Design review of a nanobody against a NIPSNAP family protein

The starting design was a 116-residue nanobody (VHH), modelled across a helical surface and the adjoining loop and strands of its target, a NIPSNAP family containing protein from Pseudomonadota. All structures and binding outcomes here were computed, not measured.

Target sequence: MIYELRTYRAVPGRLPDVTARLRERILPIWARLGIRQSGFWTTLIGESDAHLIFMLAWDSLAEREVKWQAFLDDPEWHQVRIDTESNGPIIANITNELLVPTDFSALK

Starting design: QLQLVESGGGLVQAGGSLRLSCTASGSIADAGWFRQGPGKEREFVAYISGNSGSTYYADSVKGRFTISRDNAKNTLYLQMNSLKSEDTAVYYCAADDVYDRELMVWGKGTRVTVSS

In silico complex, binder last:
């Protein structure tokens, strides 16, 4: 199992829009495409209160290649982008890491 | 970082035609045209997907405007026909990089004025 940690840094004041888009529009698309998530977090205490942090689960890099590409090409995702970003972006920066669990990890 | 430069704007008579170009500094994936008229919020005009080439249009321009691209030139086009005074706006190109497909970058815009 491979995990992908993604951090969306919202444009100032736009974190509620990022979370609403994910909850209302993006999660249904991921469910349809079989993209598995392991959790979503915002920062309680830390360097920024404008982050949405989440983890995806992949059986392999090959699964990720197929399914993530299918999401990026999905007509519903294109419509969501048009609907939510026509007046400017809501996410300023994205980082990700592809992670392999240790043998003592609760998630493997 | 991807950079986008729009061109082709100008003054045109109502009923006329104009072709906008957006030249990118690198390969683009998904891309679109947006516009901001006087005293209005920026609005969607047209969008083209990077892989399928599927096109999307605002109802106000459907049948009159055509989005297209030339991947060899890293250039996006907007063909505007049967122009109306309400098409007067600054037109912006937006696109994402093939390497960062969730973050759209924007050009500085080109002005189109449609006179009656």

Numbering runs sequentially along each chain, not by an antibody scheme. The binder's Phe44, Tyr47 and Tyr56 covered the helical patch around target His78 and Ile82, while its Asp30 and Asp96 formed salt bridges with target Arg81. In the binder's third variable loop, Arg101 reached target Leu72 and Asp73, Glu102 engaged target Arg6 and Tyr8, and Leu103 lay beside target Ile91 and Ile94. Binder Phe34 and Trp106 rested on the target's loop at Ser86 and Gly88.

The first variant swapped binder Ser49 to Thr, Tyr56 to Ser and Met104 to Asn. On the target, the serine had touched His78, the tyrosine His78 and Ile82, and the methionine Arg81. This variant was expected to bind far more weakly than the starting design, which remained the current lead. It could not be placed reliably on the target. Trading two large side chains for smaller polar ones may have cost packing, but no swap was isolated.

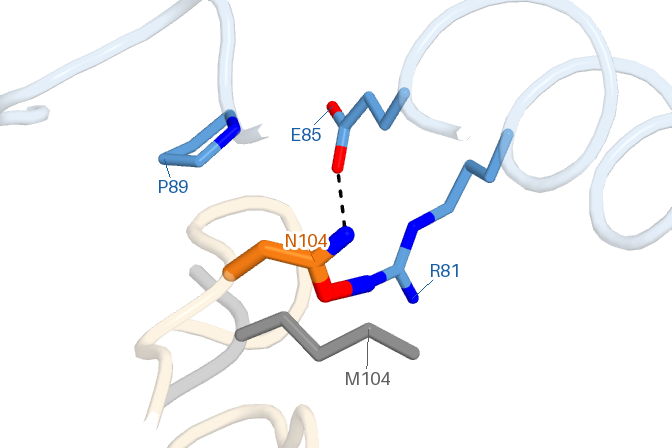
Binder Met104 to Asn, with the old side chain in gray, the new one in orange and target Arg81, Glu85 and Pro89 in blue. Each close-up shows one of several predicted models, with close polar atoms joined by dashes; some don't hold up in repeat predictions, and the text doesn't count them.

Next came binder Arg101 to Leu. The arginine had formed a salt bridge with target Asp73, leaned on target Leu72 and hydrogen-bonded to its backbone, and used its own backbone to bond to target Arg81. The predicted consequence was weakened binding. Leucine kept only the Leu72 packing, and the hydrogen bond to target His78 passed from binder Tyr47 to Tyr56. A new backbone hydrogen bond from binder Arg42 to target Asn87 apparently did not make up for the lost polar contacts.

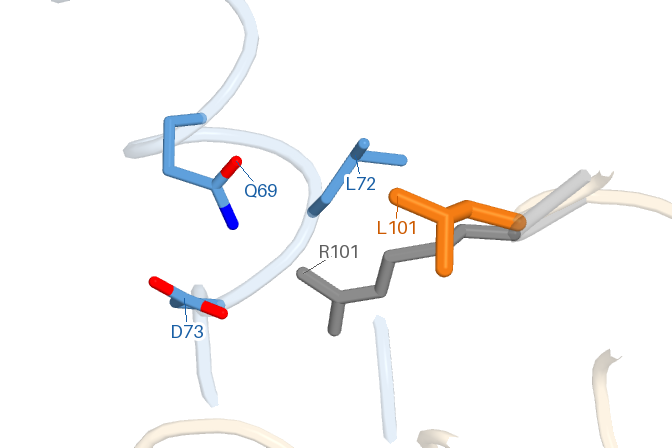
Binder Arg101 to Leu, with target Gln69, Leu72 and Asp73.

Binder Leu103, which lay against target Ile91, Asn93 and Ile94, was changed to Lys. Following this swap, the target was predicted to be bound worse than by the current lead. Lysine instead touched target Ala92 and hydrogen-bonded to its backbone, while binder Arg101 lost its bond to target Leu72. A charged side chain probably suited the two isoleucines less well than a hydrophobic one.

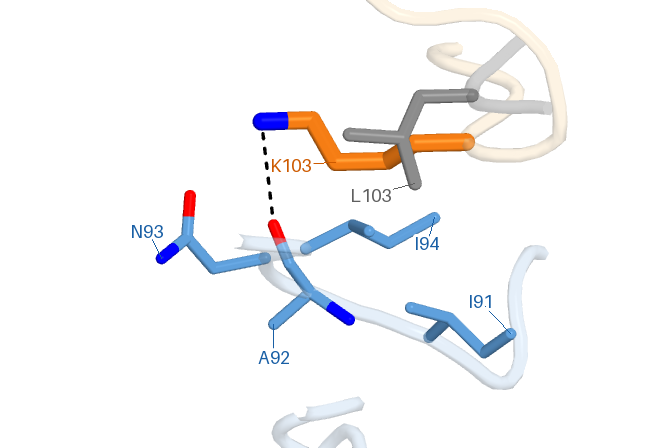
Binder Leu103 to Lys, with target Ile91, Ala92, Asn93 and Ile94.

Binder Asp30, a salt-bridge partner of target Arg81, was swapped to Gly. With glycine in place, the binder was modelled to bind worse than the current lead. No dependable pose emerged, so the cause could have been the missing charge, a more flexible loop or both.

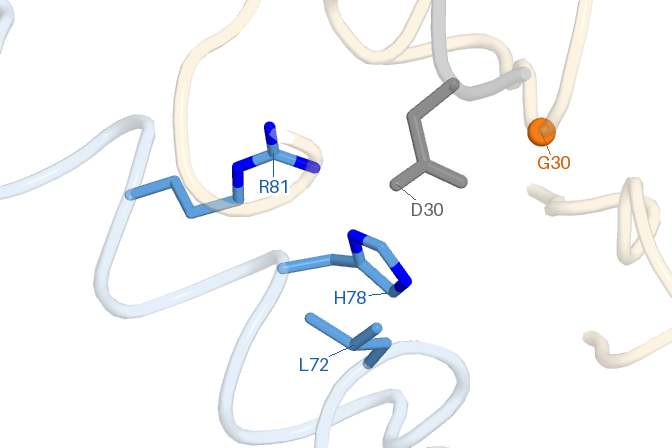
Binder Asp30 to Gly, with target Leu72, His78 and Arg81.

Another variant combined binder Ser52 to Gly, Asp96 to Thr and Met104 to Leu. The serine had no consistent partner, while the aspartate paired with target Arg81 and the methionine lay against it. With these installed, the design was predicted to be a far inferior binder. Its placement was uncertain, leaving no contacts to explain the drop.

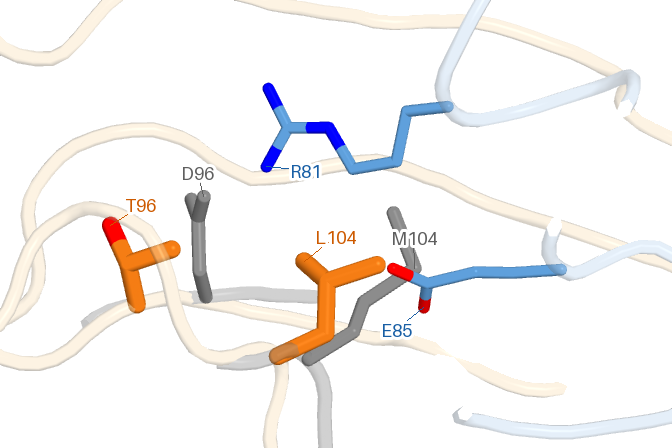
Binder Met104 to Leu and Asp96 to Thr, with target Arg81 and Glu85.

Binder Ser49 to Ala, Arg101 to Lys and Leu103 to Ile were then tried together. On the target, the serine had touched His78, the arginine Leu72, Asp73 and Arg81, and the leucine Ile91, Asn93 and Ile94. The variant was expected to bind about as tightly as the current lead, and was not kept. Isoleucine preserved the leucine's contacts, alanine only grazed His78, and lysine retained just the Leu72 packing. Binder Tyr56 again took over the His78 hydrogen bond. The arginine's polar contacts thus seemed dispensable in this combination, so their loss may not fully explain the earlier Arg101 to Leu result.

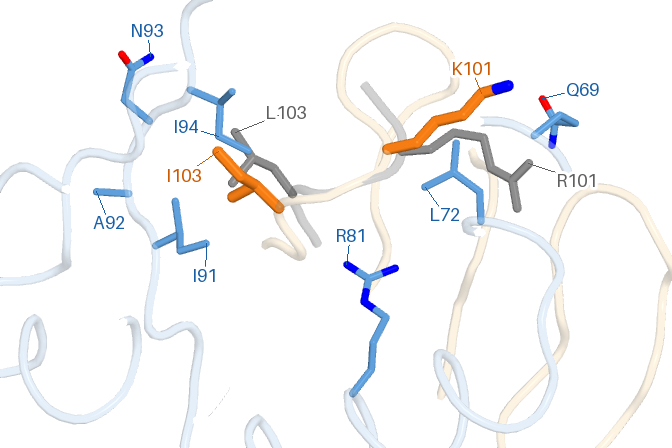
Binder Leu103 to Ile and Arg101 to Lys, with target Gln69, Leu72, Arg81 and Ile91 through Ile94.

The next variant joined binder Ser49 to Asn with Asp96 to Thr and Met104 to Leu. The serine had rested on target His78, and the other two had met target Arg81. The computed consequence was strengthened binding, and this became the current lead, carrying all three swaps forward. Asn49 stayed against His78 and hydrogen-bonded both to it and to the backbone of target Asp73. Thr96 gave up the salt bridge and hardly reached Arg81, while Leu104 kept the packing there. Binder Asp30 also gained contact with His78, and binder Tyr47 a hydrogen bond to Arg81. Because the same swaps at 96 and 104 had fared badly alongside Ser52 to Gly, the longer reach of the asparagine amide was a plausible contributor, although it was never tested alone.

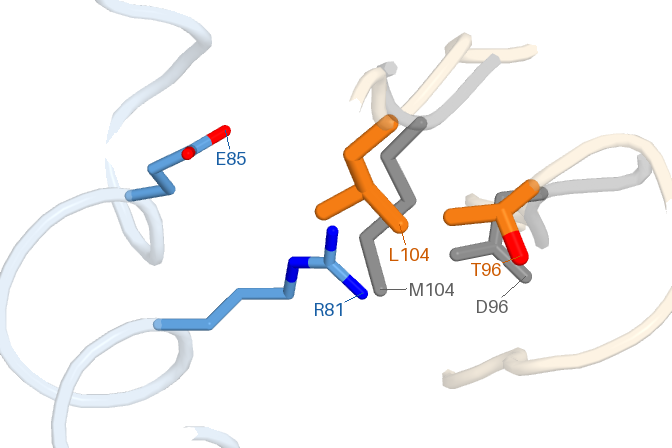
Binder Met104 to Leu and Asp96 to Thr, beside target Arg81 and Glu85.

In this lead, binder Leu103 touched only target Ile91, and it was now swapped to Ile by itself. Following the swap, the target was predicted to be bound far worse. The binder found no trustworthy pose. Since isoleucine had been tolerated in an earlier combination, the fit of a side chain branched close to the backbone may have depended on the surrounding residues.

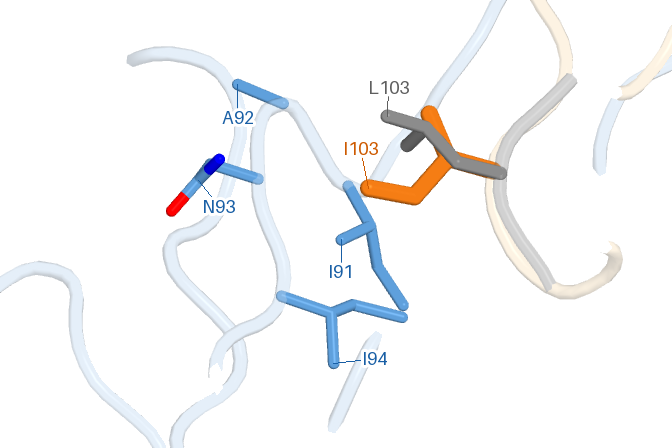
Binder Leu103 to Ile, with target Ile91, Ala92, Asn93 and Ile94.

Binder Asp30 to Thr, Arg101 to Lys and Leu103 to Val followed. On the target, the aspartate had met His78 and Arg81, the arginine Leu72, Asp73 and Arg81, and the leucine Ile91. With these in place, modelled binding was much poorer than for the current lead. The pose was unresolved. Losing the acid beside Arg81 and shortening the hydrophobic side chain could both have contributed.

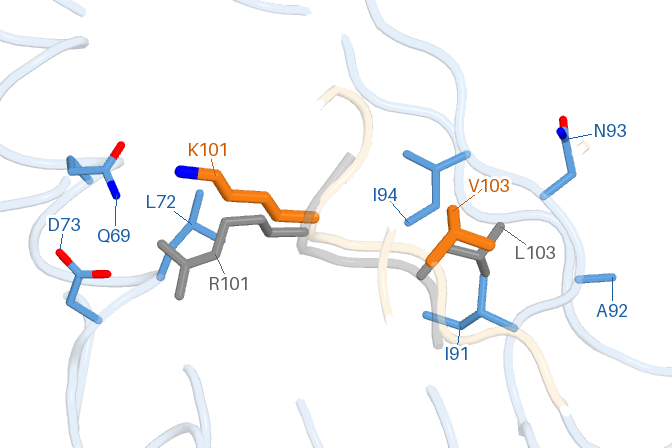
Binder Arg101 to Lys and Leu103 to Val, laid onto the earlier design's pose, with target Gln69, Leu72, Asp73 and Ile91 through Ile94.

Binder Tyr47 was swapped to Ala. The tyrosine had lain against target His78, Arg81 and Ile82 and hydrogen-bonded to the first two. With alanine installed, the design was predicted to be a greatly inferior binder, with no reliable placement. A methyl group presumably could replace neither the ring's broad surface nor its hydroxyl.

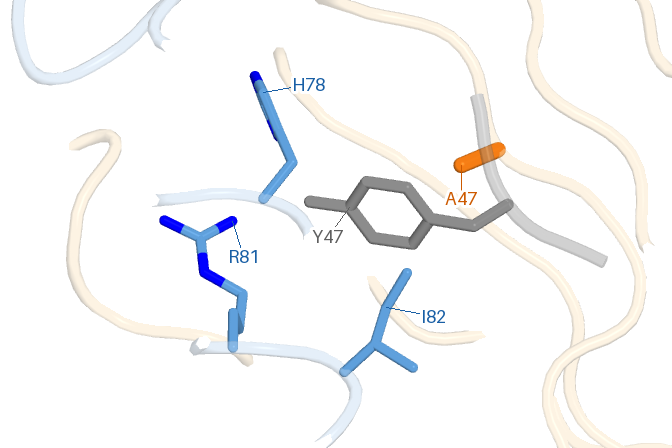
Binder Tyr47 to Ala, with target His78, Arg81 and Ile82.

Binder Asn51, which touched and hydrogen-bonded to target Asp73, was swapped to Gly. This variant was expected to bind more tightly than the current lead, and replaced it. Glycine only brushed Asp73 and nothing was gained elsewhere, so the contacts did not explain the improvement. Glycine may have eased the loop's backbone geometry, or the old hydrogen bond may not have repaid the cost of shedding water.

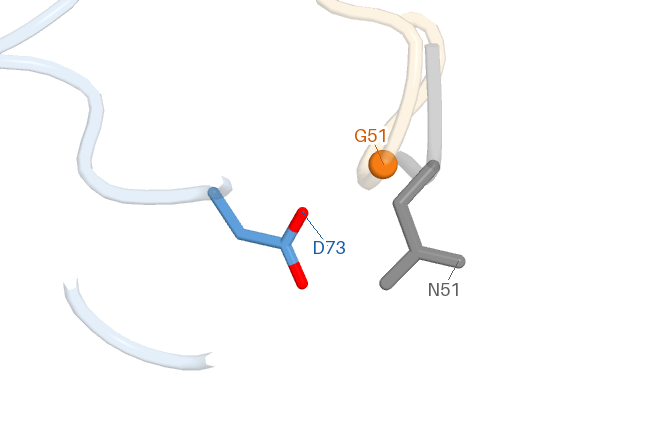
Binder Asn51 to Gly, with target Asp73.

On that background came binder Asn49 to Ser, Gly51 to Arg and Leu103 to Gly. The asparagine had bonded to target Asp73 and His78, the glycine grazed Asp73, and the leucine now touched target Ile91 and Ile94. The predicted consequence was sharply weakened binding. Without a credible pose, lost hydrogen bonds, added bulk and lost hydrophobic packing all remained possible causes.

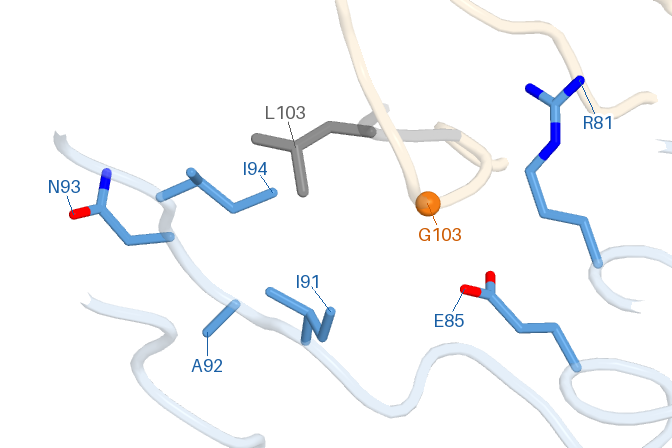
Binder Leu103 to Gly, with target Arg81, Glu85 and Ile91 through Ile94.

Binder Gly51 to Arg was also combined with Tyr56 to Asp and Arg101 to Pro. On the target, the glycine had skimmed Asp73, the tyrosine had covered His78 and Ile82 and bonded to the Pro75 backbone, and the arginine had held Leu72, Asp73 and Arg81. Following these swaps, the target was predicted to be bound far worse than by the current lead. No clear arrangement emerged. Proline restricts the backbone and lacks an amide hydrogen, and aspartate offers little packing surface, so either might have hurt, as might the new arginine.

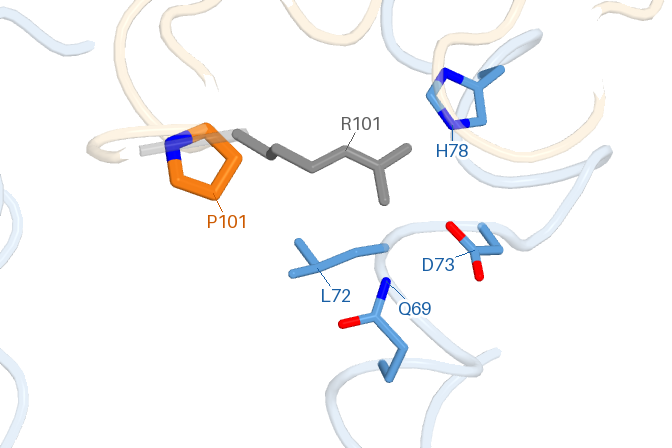
Binder Arg101 to Pro, laid onto the earlier design's pose, with target Gln69, Leu72, Asp73 and His78.

Binder Ala29, which had no lasting contact with the target, was swapped to Gly. With this in place, modelled binding stayed about the same, and the current lead was retained. Glycine likewise found no regular partner, which probably explained the tolerance, although binder Asn49 lost its hydrogen bond to target His78.

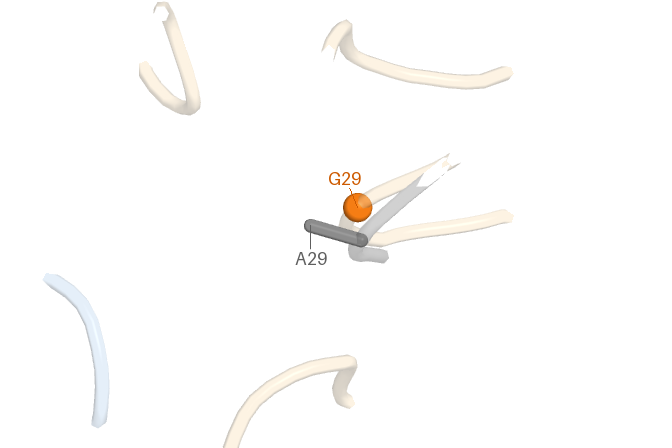
Binder Ala29 to Gly, with no target residue close enough to be drawn.

Another variant carried binder Asn49 to Tyr, Arg101 to Phe and Leu104 to His. On the target, the asparagine had engaged Asp73 and His78, the arginine Leu72, Asp73 and Arg81, and the leucine Arg81. With these rings installed, the design was computed to be a far inferior binder. It had no convincing pose, perhaps because rigid, bulky rings fitted poorly where smaller or more flexible side chains had been.

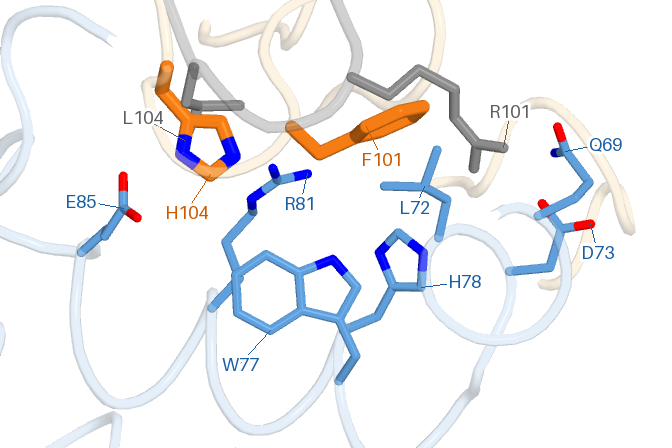
Binder Arg101 to Phe and Leu104 to His, laid onto the earlier design's pose, with target residues including Leu72, Asp73, His78 and Arg81.

Binder Thr96 to Arg, Leu103 to Ile and Leu104 to Gln were tried together. The threonine had just reached target Arg81, Leu103 lay on target Ile91 and Ile94, and Leu104 lay on Arg81. The variant was expected to bind far more weakly than the current lead, and could not be positioned with confidence. Charge repulsion near Arg81 was one possible reason, but Leu103 to Ile had already caused a large predicted drop by itself.

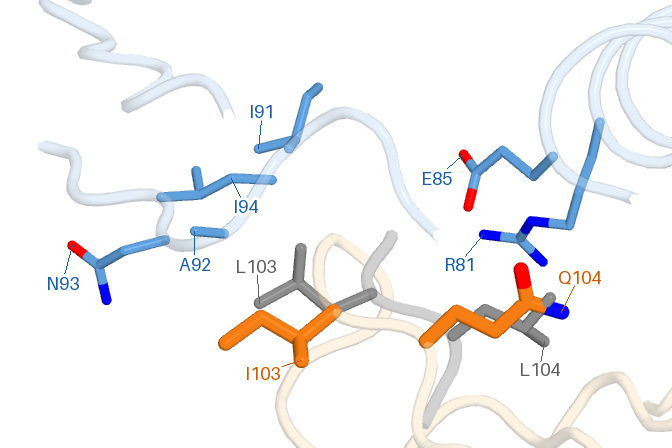
Binder Leu103 to Ile and Leu104 to Gln, laid onto the earlier design's pose, with target Arg81, Glu85 and Ile91 through Ile94.

The best design overall carried Ser49 to Asn, Asn51 to Gly, Asp96 to Thr and Met104 to Leu. It was predicted to bind far better than the starting design, with moderate confidence in the modelled interface.

Final design: QLQLVESGGGLVQAGGSLRLSCTASGSIADAGWFRQGPGKEREFVAYINGGSGSTYYADSVKGRFTISRDNAKNTLYLQMNSLKSEDTAVYYCAATDVYDRELLVWGKGTRVTVSS

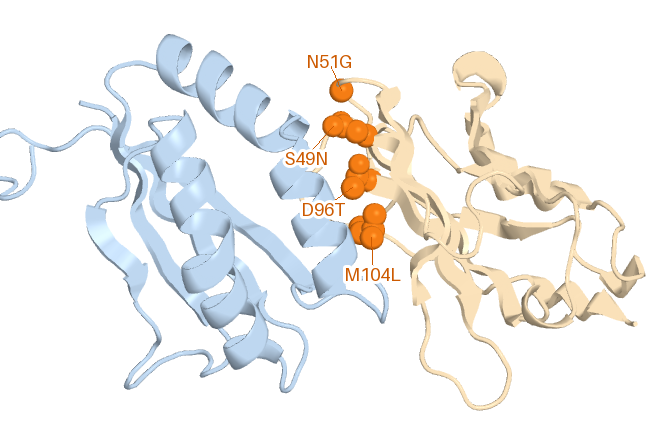
The whole final complex, with the target in pale blue, the binder in pale orange and the side chains that differ from the start as orange spheres.

The predictions favored a binder that surrounded target His78, Arg81 and Ile82 with aromatic packing and polar partners. Single swaps supported keeping the binder's tyrosine at 47, acid at 30 and leucine at 103, and preferred arginine to leucine at 101, where lysine was tolerated in one combination. Glycine was favored at binder position 51, while Asn49, Thr96 and Leu104 were supported only as a set. Binder Tyr56 was never changed alone, and the contacts of binder Glu102 with target Arg6 and Tyr8 went untested. The predictions argued against stripping the ring from binder position 47, removing the charge at 30, or placing lysine at 103, where even isoleucine was risky. Less directly, they disfavored combinations that removed the ring at 56, introduced arginine at 51 or 96, put proline or phenylalanine at 101, or made 104 polar.